# Shaping a nanobody against a DUF488 protein

The target, a DUF488 domain-containing protein from Thermodesulfobacteriota: MSIENSFFSSKAPKERKVCIAKWHRNWSGPRAERFAPSDPNAVDWKAAYRKELESRFPTPSSLRLYLQEIEKRTPDPILCCFELNPEECHRRVLAAFIKENINLDVPEWNGRRHDGQFSLLP

The starting nanobody: QVQLQESGGGLVQAGGSLRLSCAGSGRTDDILSMAWFRQAPGKEREFVSSIIFSDSYTVYRDSVKGRFTIARDNAANAVYLQMNSLKPEDTAVYYCAAILEEEVYLYWGQGTQVTVSS

Here is the predicted structure of the unmutated complex.
């Protein structure tokens, strides 16, 4: 299972992008709504989002089952939110939650060269 | 609807072993995963272990890794929890839980008491 994080406007392949934002109303691609925060602007949003994830995924297996469902629809998914800086985005909190529960790394997509072309990220 | 029944709890001395079983009835063909939780007096219910039926993927709470083993009974939609090297801090009511297809919440058993004496 290969899962990465990015932002919507990155150069990551469009067909791999999966929306984890509640308010991207024009997104026509796949969505992982159970990963979307209910209140992304809460004052203590990191802690609130973490509690929300724990409630939605009461066992590590429930989290893995949902990731498997996402991967069936979108192979090698890239979970996307709006912020360029991952420290300002719920995707970093989600990546930590996934690592803690099922020991799966969810790195930022880094734009590796394909067939010796060019790197899209530093 | 699914109904879960735990068994195998009891009193055991520290260092001993117990095997808990959880049998499902009802819509057991729809079960995707089963898990064990425990709750000690005055504490919150905590995750112990889980297994996904389709690929036997298992997860353990760090404090029980290497001592506890979850496995599926081949003939049934049932699981057991083999608990070895038991410690007094493992004393709790142990609950079986299941996740069914198209469901996001857990179905719970009634619990079985495990008491580990020093």
């Amino acid at each position: 299972m290969s899962i990465e994080n990015s932002f919507f406007s990155s150069k990551a392949p469009k067909e791999r992008k999966v929306c984890i934002a509640k308010w991207h109303r024009n997104w026509s691609g796949p969505r992982a709504e159970r990963f979307a925060p209910s209140d992304p602007n809460a004052v203590d949003w990191k802690a609130a989002y973490r509690k929300e994830l724990e409630s939605r995924f009461p066992t590590p297996s429930s989290l893995r089952l949902y990731l498997q469902e996402i991967e069936k629809r979108t192979p090698d998914p890239i979970l996307c939110c709006f912020e360029l800086n991952p420290e300002e985005c719920h995707r970093r909190v989600l990546a930590a939650f996934i690592k803690e529960n099922i020991n799966l790394d969810v790195p930022e997509w880094n734009g590796r060269r394909h067939d010796g072309q060019f790197s899209l990220l530093p | 609807q699914v109904q879960l029944q735990e068994s195998g709890g009891g009193l055991v001395q520290a260092g001993g072993s117990l095997r808990l079983s959880c049998a499902g009835s009802g819509r057991t063909d729809d079960i995707l995963s089963m898990a064990w939780f425990r709750q000690a007096p005055g504490k919150e219910r905590e995750f112990v272990s889980s297994i996904i039926f389709s690929d036997s993927y298992t997860v353990y709470r760090d404090s029980v890794k290497g001592r506890f083993t979850i496995a599926r009974d081949n003939a049934a939609n049932a699981v057991y929890l083999q608990m070895n090297s038991l410690k007094p801090e493992d004393t709790a009511v142990y609950y079986c839980a299941a996740i069914l297809e198209e469901e996001v919440y857990l179905y719970w058993g009634q619990g079985t008491q495990v008491t580990v004496s020093s």

The site centers on the target's loop residues Pro58 and Thr59 and the helix that follows, including Pro60, Ser61, Ser62, Arg64, Leu65 and Gln68. Arg34, Asn101 and Ile102 lie in helices nearby. Numbering is sequential along each chain, so nanobody positions follow no antibody scheme.

Every structure and outcome here is a computer prediction, with no laboratory measurement behind it. Each variant is compared with the baseline, the best design up to that point.

## 1. What happens with smaller residues at 32 and 57?

The first variant changes leucine 32 to asparagine in CDR1 and tyrosine 57 to valine in CDR2. Leu32 rests on the target's Leu65, while Tyr57 lies against Arg64 and Ile102 and hydrogen-bonds to the Ile102 backbone.

This is a much poorer predicted binder, with no reliable docking arrangement. Lost nonpolar contact may be responsible, but the two effects cannot be separated.

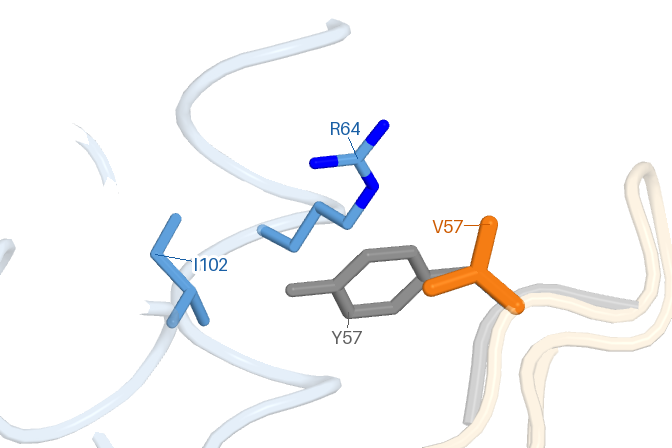
Tyrosine 57 to valine, overlaid on the baseline pose, with the old side chain in gray, the new in orange and the target's Arg64 and Ile102 in blue. Only one of the repeated predictions is pictured each time, with dashes for its possible hydrogen bonds; some don't hold up in repeat predictions, and the text doesn't count them.

## 2. How does an acid fare at 59?

In CDR2, the replacement is valine 59 to aspartate. The valine sits against the target's Pro60.

The change is expected to reduce affinity. Asp59 keeps that contact and forms a salt bridge with Arg64, to which the binder's Tyr57 now hydrogen-bonds. However, the binder's Asp55 loses its hydrogen bond to Gln68, and Tyr57 loses its bond to Ile102. Those losses may outweigh the gains.

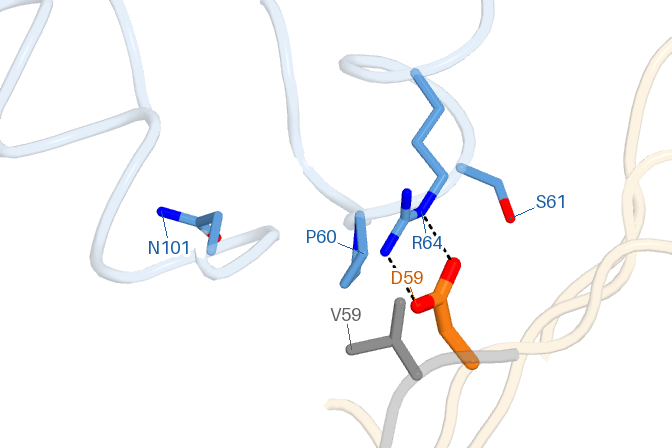
Valine 59 to aspartate, with the target's Pro60, Ser61, Arg64 and Asn101.

## 3. What does a charge do at 33?

Here CDR1 changes serine 33 to aspartate. The serine only grazes the target's Ser61 and Leu65.

The replacement is predicted to be very damaging, and the nanobody finds no convincing placement. A carboxylate beside Leu65 may have to shed water without finding a compensating partner.

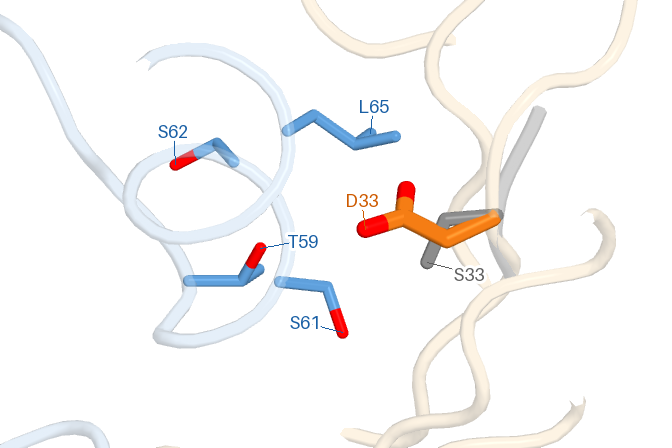
Serine 33 to aspartate, overlaid on the baseline pose, with the target's Thr59, Ser61, Ser62 and Leu65.

## 4. And the same charge at 50?

This variant takes serine 50 to aspartate in CDR2, where the serine hydrogen-bonds to the target's Ser61.

It is a better predicted binder and becomes the baseline. Asp50 fits against Ser61 and hydrogen-bonds to both its side chain and its backbone. The first turn of a helix exposes backbone NH groups and carries a partial positive charge, which probably suits a carboxylate.

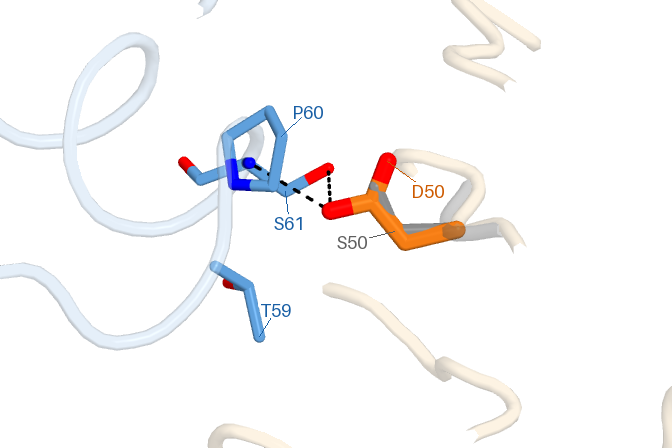
Serine 50 to aspartate, with the target's Thr59, Pro60 and Ser61.

## 5. Do conservative swaps at 52 and 55 matter?

CDR2 receives isoleucine 52 to leucine and aspartate 55 to asparagine. Ile52 lies across the target's Ser61, Arg64 and Leu65, while Asp55 now only brushes Arg64 and Gln68.

The pair is predicted to be tolerated, without a gain, so the baseline stays. Leu52 retains Arg64 and Leu65, and Asn55 skims the target's Leu120 and Pro122. The binder's framework residue Phe47 gains contact with Thr59, perhaps offsetting the loss of Tyr57's backbone bond to Ile102.

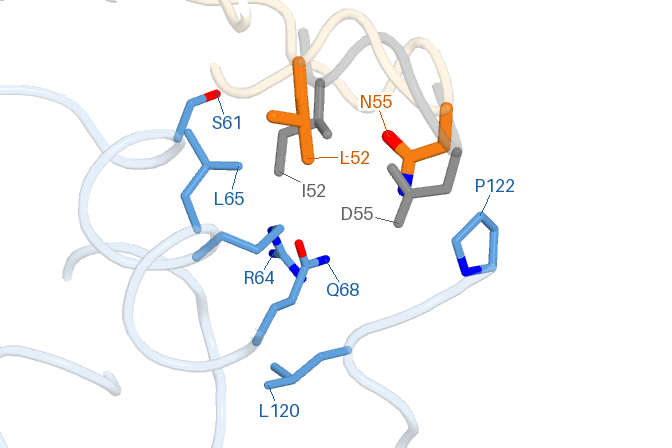
Isoleucine 52 to leucine and aspartate 55 to asparagine, with the target's Ser61, Arg64, Leu65, Gln68, Leu120 and Pro122.

## 6. What if aspartate at 33 comes with valine at 52?

Serine 33 to aspartate returns alongside isoleucine 52 to valine. Ser33 is in faint contact with the target's Ser61 and Leu65, and Ile52 covers both, plus Arg64.

Predicted affinity falls sharply, and no dependable pose emerges. Asp33 did the same alone on the starting design, so it could account for the result whatever the valine does.

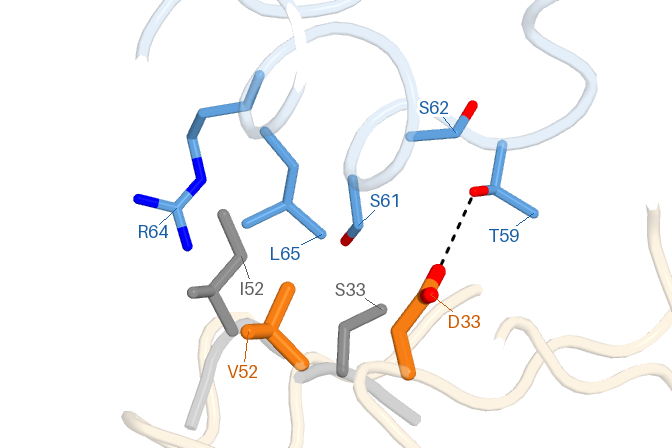
Isoleucine 52 to valine and serine 33 to aspartate, with the target's Thr59, Ser61, Ser62, Arg64 and Leu65.

## 7. How does a ring fare at 106?

In CDR3, the replacement is leucine 106 to phenylalanine. The leucine nestles against the target's Pro58 and Thr59.

This is expected to hurt badly, leaving the binding orientation uncertain. Both side chains are hydrophobic, so shape is the likely issue: a rigid ring may not fit this loop as leucine does.

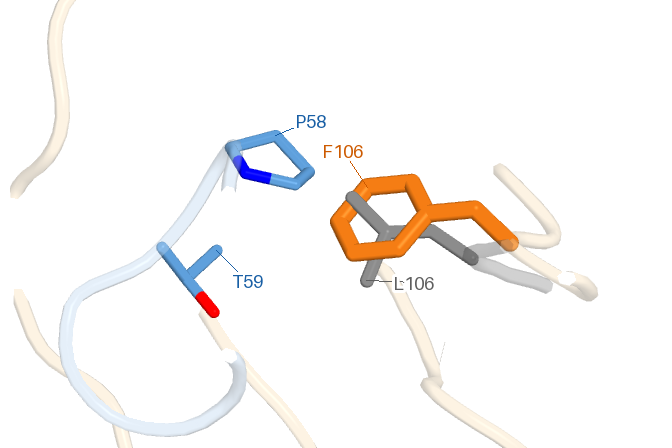
Leucine 106 to phenylalanine, with the target's Pro58 and Thr59.

## 8. What about alanine at 32 and an acid at 57?

This variant combines leucine 32 to alanine with tyrosine 57 to aspartate. Leu32 contacts the target's Leu65, and Tyr57 leans on Arg64 while bonding to the Ile102 backbone.

The result is a poorer predicted binder. Ala32 hardly reaches Leu65. Asp57 stays against Arg64 and forms a salt bridge with it, but gives up the Ile102 bond. Either replacement could contribute.

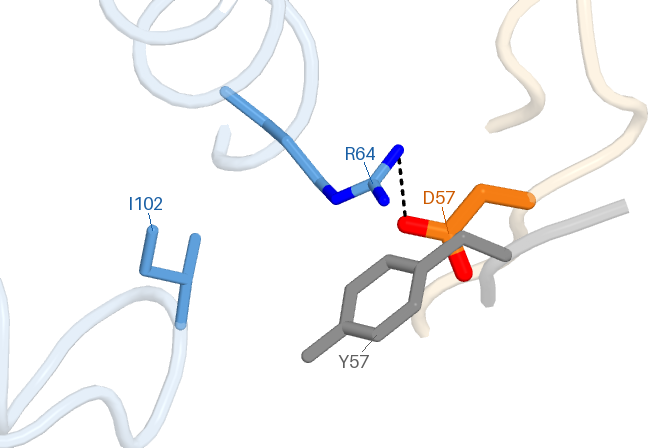
Tyrosine 57 to aspartate, with the target's Arg64 and Ile102.

## 9. What does threonine do at 57?

The sole replacement is tyrosine 57 to threonine, removing the side chain that spans the target's Arg64 and Ile102.

Predicted binding is essentially unchanged, and the baseline keeps its tyrosine. Thr57 still presses against Arg64 but makes no bond to Ile102. Apparently neither the ring nor that bond is essential.

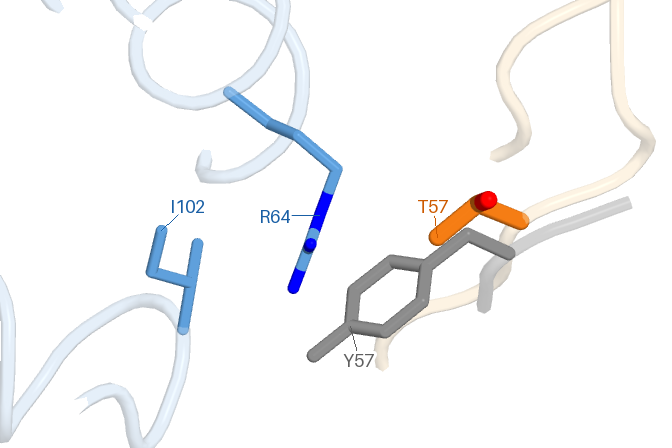
Tyrosine 57 to threonine, with the target's Arg64 and Ile102.

## 10. How does serine at 50 combine with proline at 104?

Aspartate 50 to serine is paired with valine 104 to proline in CDR3. Asp50 bonds to the side chain and backbone of the target's Ser61, and Val104 touches Arg34.

Together they are expected to reduce affinity greatly, and no credible complex forms. The reversion undoes an earlier gain, but the starting design docks with serine there, so proline's constraint on the loop may also matter.

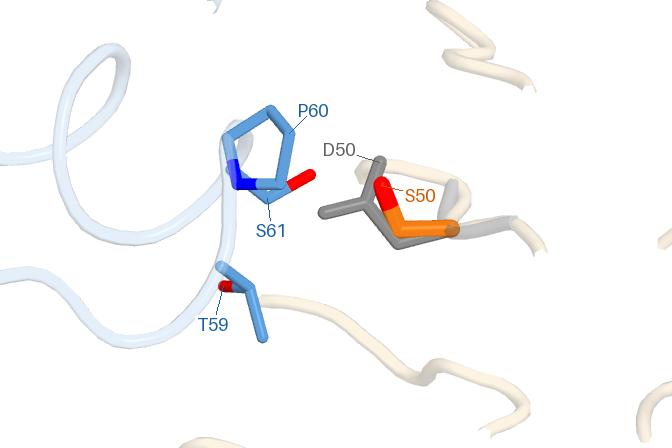
Aspartate 50 to serine, overlaid on the baseline pose, with the target's Thr59, Pro60 and Ser61.

## 11. What about a shorter side chain at 106?

This time the change is leucine 106 to valine, again facing the target's Pro58 and Thr59.

The variant is a far poorer predicted binder, without a trustworthy pose. Since both a larger and a smaller hydrophobic residue do badly, leucine's particular reach and branching seem to matter.

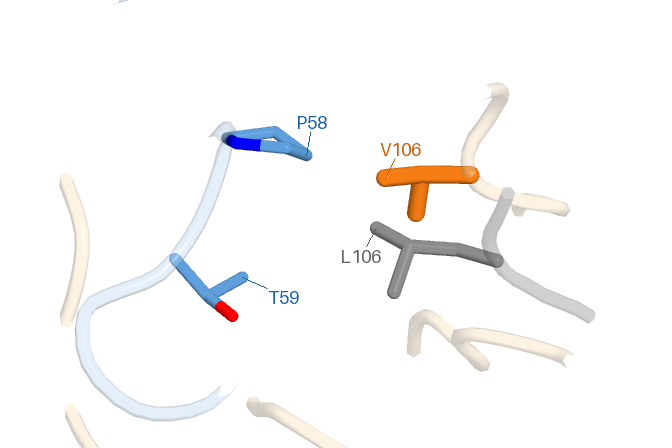
Leucine 106 to valine, with the target's Pro58 and Thr59.

## 12. What does aspartate at 57 do alone?

Tyrosine 57 to aspartate now comes by itself. The tyrosine contacts the target's Arg64 and bonds to the Ile102 backbone.

The replacement is expected to hurt, although Asp57 again touches Arg64 and forms a salt bridge. Threonine also loses the Ile102 bond without penalty, so the charge is the likelier problem, perhaps through the cost of stripping away its water. This replacement could explain variant 8 without any contribution from Ala32.

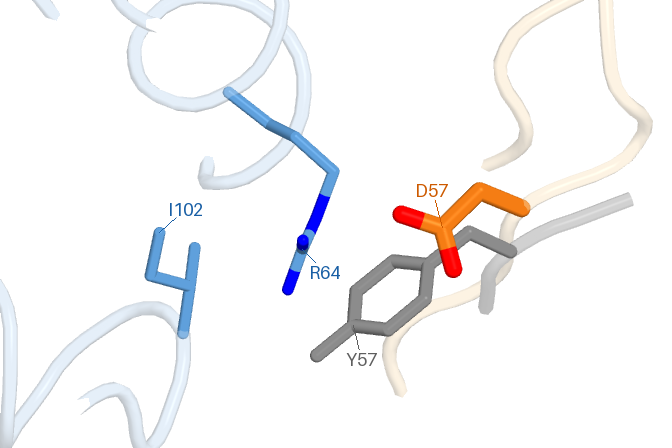
Tyrosine 57 to aspartate alone, with the target's Arg64 and Ile102.

## 13. How does a positive charge fare at 52?

The replacement is isoleucine 52 to arginine, at the position covering the target's Ser61, Arg64 and Leu65.

It is predicted to be severely damaging, with no well-defined docking. A long, positive side chain would plausibly crowd the helix and repel Arg64.

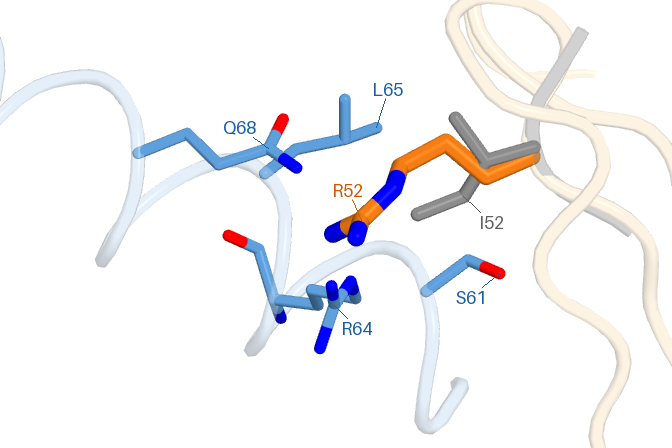
Isoleucine 52 to arginine, overlaid on the baseline pose, with the target's Ser61, Arg64, Leu65 and Gln68.

## 14. What about glutamate at 50 with isoleucine at 57?

CDR2 takes aspartate 50 to glutamate and tyrosine 57 to isoleucine. Asp50 hydrogen-bonds to the target's Ser61, while Tyr57 meets Arg64 and Ile102.

Expected affinity drops steeply, and the placement becomes unreliable. Because position 57 accepts threonine, suspicion falls on glutamate, whose extra carbon could misplace the carboxylate. Neither replacement is tested alone, however.

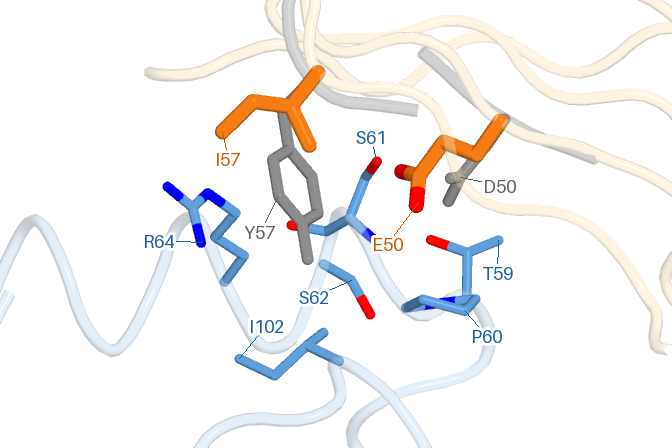
Aspartate 50 to glutamate and tyrosine 57 to isoleucine, overlaid on the baseline pose, with target residues including Ser61, Arg64 and Ile102.

## 15. What if 33 turns nonpolar and 52 polar?

This variant makes serine 33 to isoleucine and isoleucine 52 to glutamine. Ser33 scarcely meets the target's Ser61 and Leu65, whereas Ile52 rests on both and on Arg64.

The pair is expected to enhance affinity, and it joins Asp50 in the new baseline. Ile33 fits against Ser61 and Ser62, and Gln52 hydrogen-bonds to Arg64 and Gln68. The binder's Phe47 and Asp50 gain contact with Thr59, while its Ile99 eases off Ser62 and its Leu106 off Thr59. Better filling and an uncharged polar partner could both help, so the credit belongs to the pair.

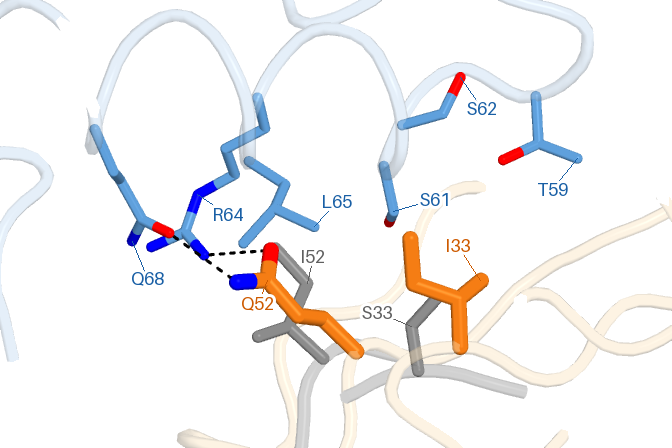
Isoleucine 52 to glutamine and serine 33 to isoleucine, with target residues including Ser61, Ser62, Arg64 and Gln68.

## 16. What does a large aromatic do at 104?

CDR3 changes valine 104 to tyrosine. In this baseline, the valine makes only glancing contact with the target's Arg34.

The change is predicted to be neutral and is not kept. Tyr104 reaches the target's Arg34, Phe57 and Tyr66, but these contacts do not explain why nothing is gained.

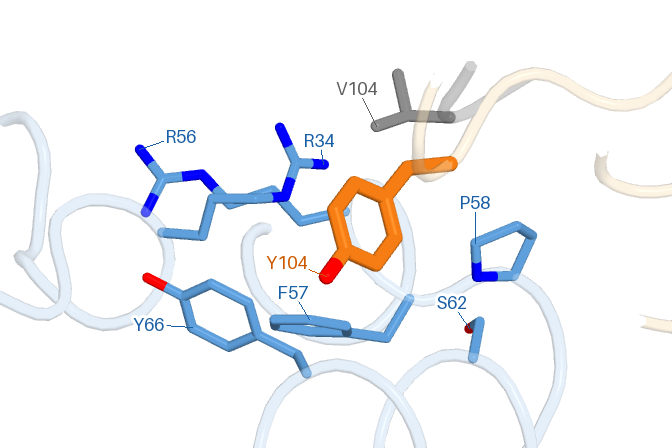
Valine 104 to tyrosine, with target residues including Arg34, Phe57 and Tyr66.

## 17. How does a flexible side chain fare at 99?

Also in CDR3, the replacement is isoleucine 99 to methionine. Ile99 now lightly brushes the target's Pro58, Thr59 and Ser62.

Methionine is predicted to be tolerated but no better, so the baseline stands. Met99 settles against Ser62, and the binder's Leu106 regains Thr59. These small additions may only repay the cost of ordering a flexible chain.

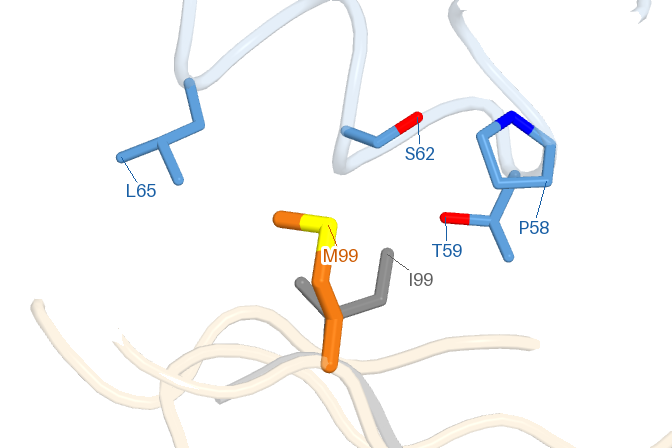
Isoleucine 99 to methionine, with the target's Pro58, Thr59, Ser62 and Leu65.

## 18. What about tyrosine at 33 with serine at 35?

CDR1 receives isoleucine 33 to tyrosine and alanine 35 to serine. Ile33 lies against the target's Ser61 and Ser62, and Ala35 just grazes Thr59.

This is a much poorer predicted binder. Tyr33 hydrogen-bonds to Thr59 and contacts it along with Ser61, Ser62 and Leu65, while Ser35 remains marginal. The binder's Phe47 and Asp50, however, lose their close fit to Thr59. The ring may wedge them away, though an effect of Ser35 cannot be excluded.

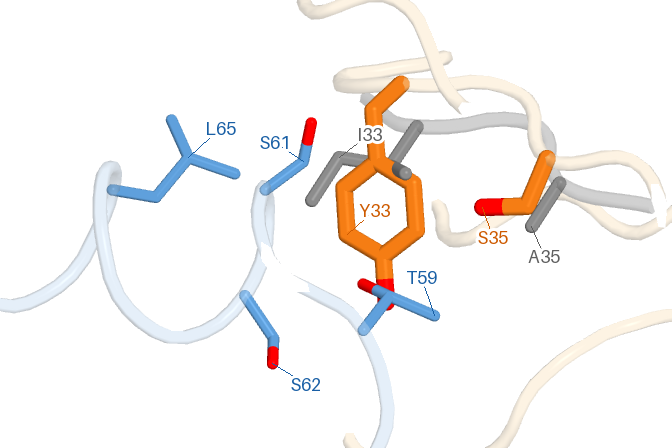
Isoleucine 33 to tyrosine and alanine 35 to serine, with the target's Thr59, Ser61, Ser62 and Leu65.

## 19. What happens with smaller residues at 32 and 50?

Leucine 32 to alanine comes with aspartate 50 to serine. Leu32 touches the target's Leu65, and Asp50 fits against Thr59 and Ser61, hydrogen-bonding to both, including the Ser61 backbone.

The combination is predicted to be highly damaging, with no reliable pose. Losing the carboxylate is a likely cause, consistent with variants 4 and 10, but reduced contact with Leu65 may add to it.

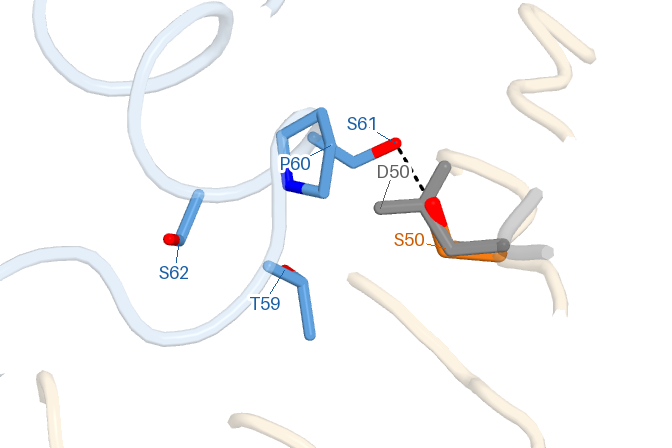
Aspartate 50 to serine, with the target's Thr59, Pro60, Ser61 and Ser62.

## The resulting design

The best design is variant 15, carrying serine 33 to isoleucine, serine 50 to aspartate and isoleucine 52 to glutamine. It is a far better predicted binder than the start, although confidence in its modelled interface is only moderate.

Its sequence: QVQLQESGGGLVQAGGSLRLSCAGSGRTDDILIMAWFRQAPGKEREFVSDIQFSDSYTVYRDSVKGRFTIARDNAANAVYLQMNSLKPEDTAVYYCAAILEEEVYLYWGQGTQVTVSS

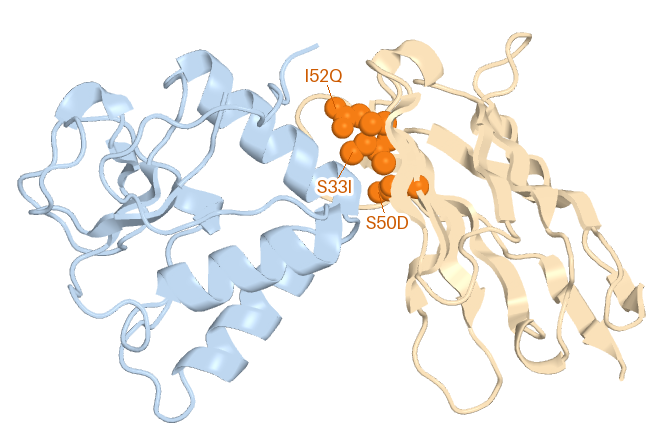
The final complex, with the target in pale blue, the nanobody in pale orange and the side chains that differ from the start as orange spheres.

## What this target wants from a binder

The predictions favor aspartate at binder position 50, hydrogen-bonding to the target's Thr59 and Ser61 at the start of the helix. They also favor a pairing of isoleucine at 33, against Ser61 and Ser62, with glutamine at 52, bonding to Arg64 and Gln68.

Nonpolar residues surround these contacts. Leucine is preferred at 106, against Pro58, over both phenylalanine and valine. The binder's Val59 covers Pro60, its framework Phe37 and Phe47 meet Thr59, and its Leu32 rests on Leu65, though the last three are never varied alone. Position 57 accepts tyrosine or threonine against Arg64, and extra contact from 99 or 104 brings no predicted gain.

The predictions disfavor aspartate at 33 and arginine at 52, and with less certainty tyrosine at 33 and glutamate at 50. The binder's Asp55 forms a salt bridge with Arg64 in the best design, but adding aspartate at 57 or 59 is expected to reduce affinity even though each makes such a bridge too.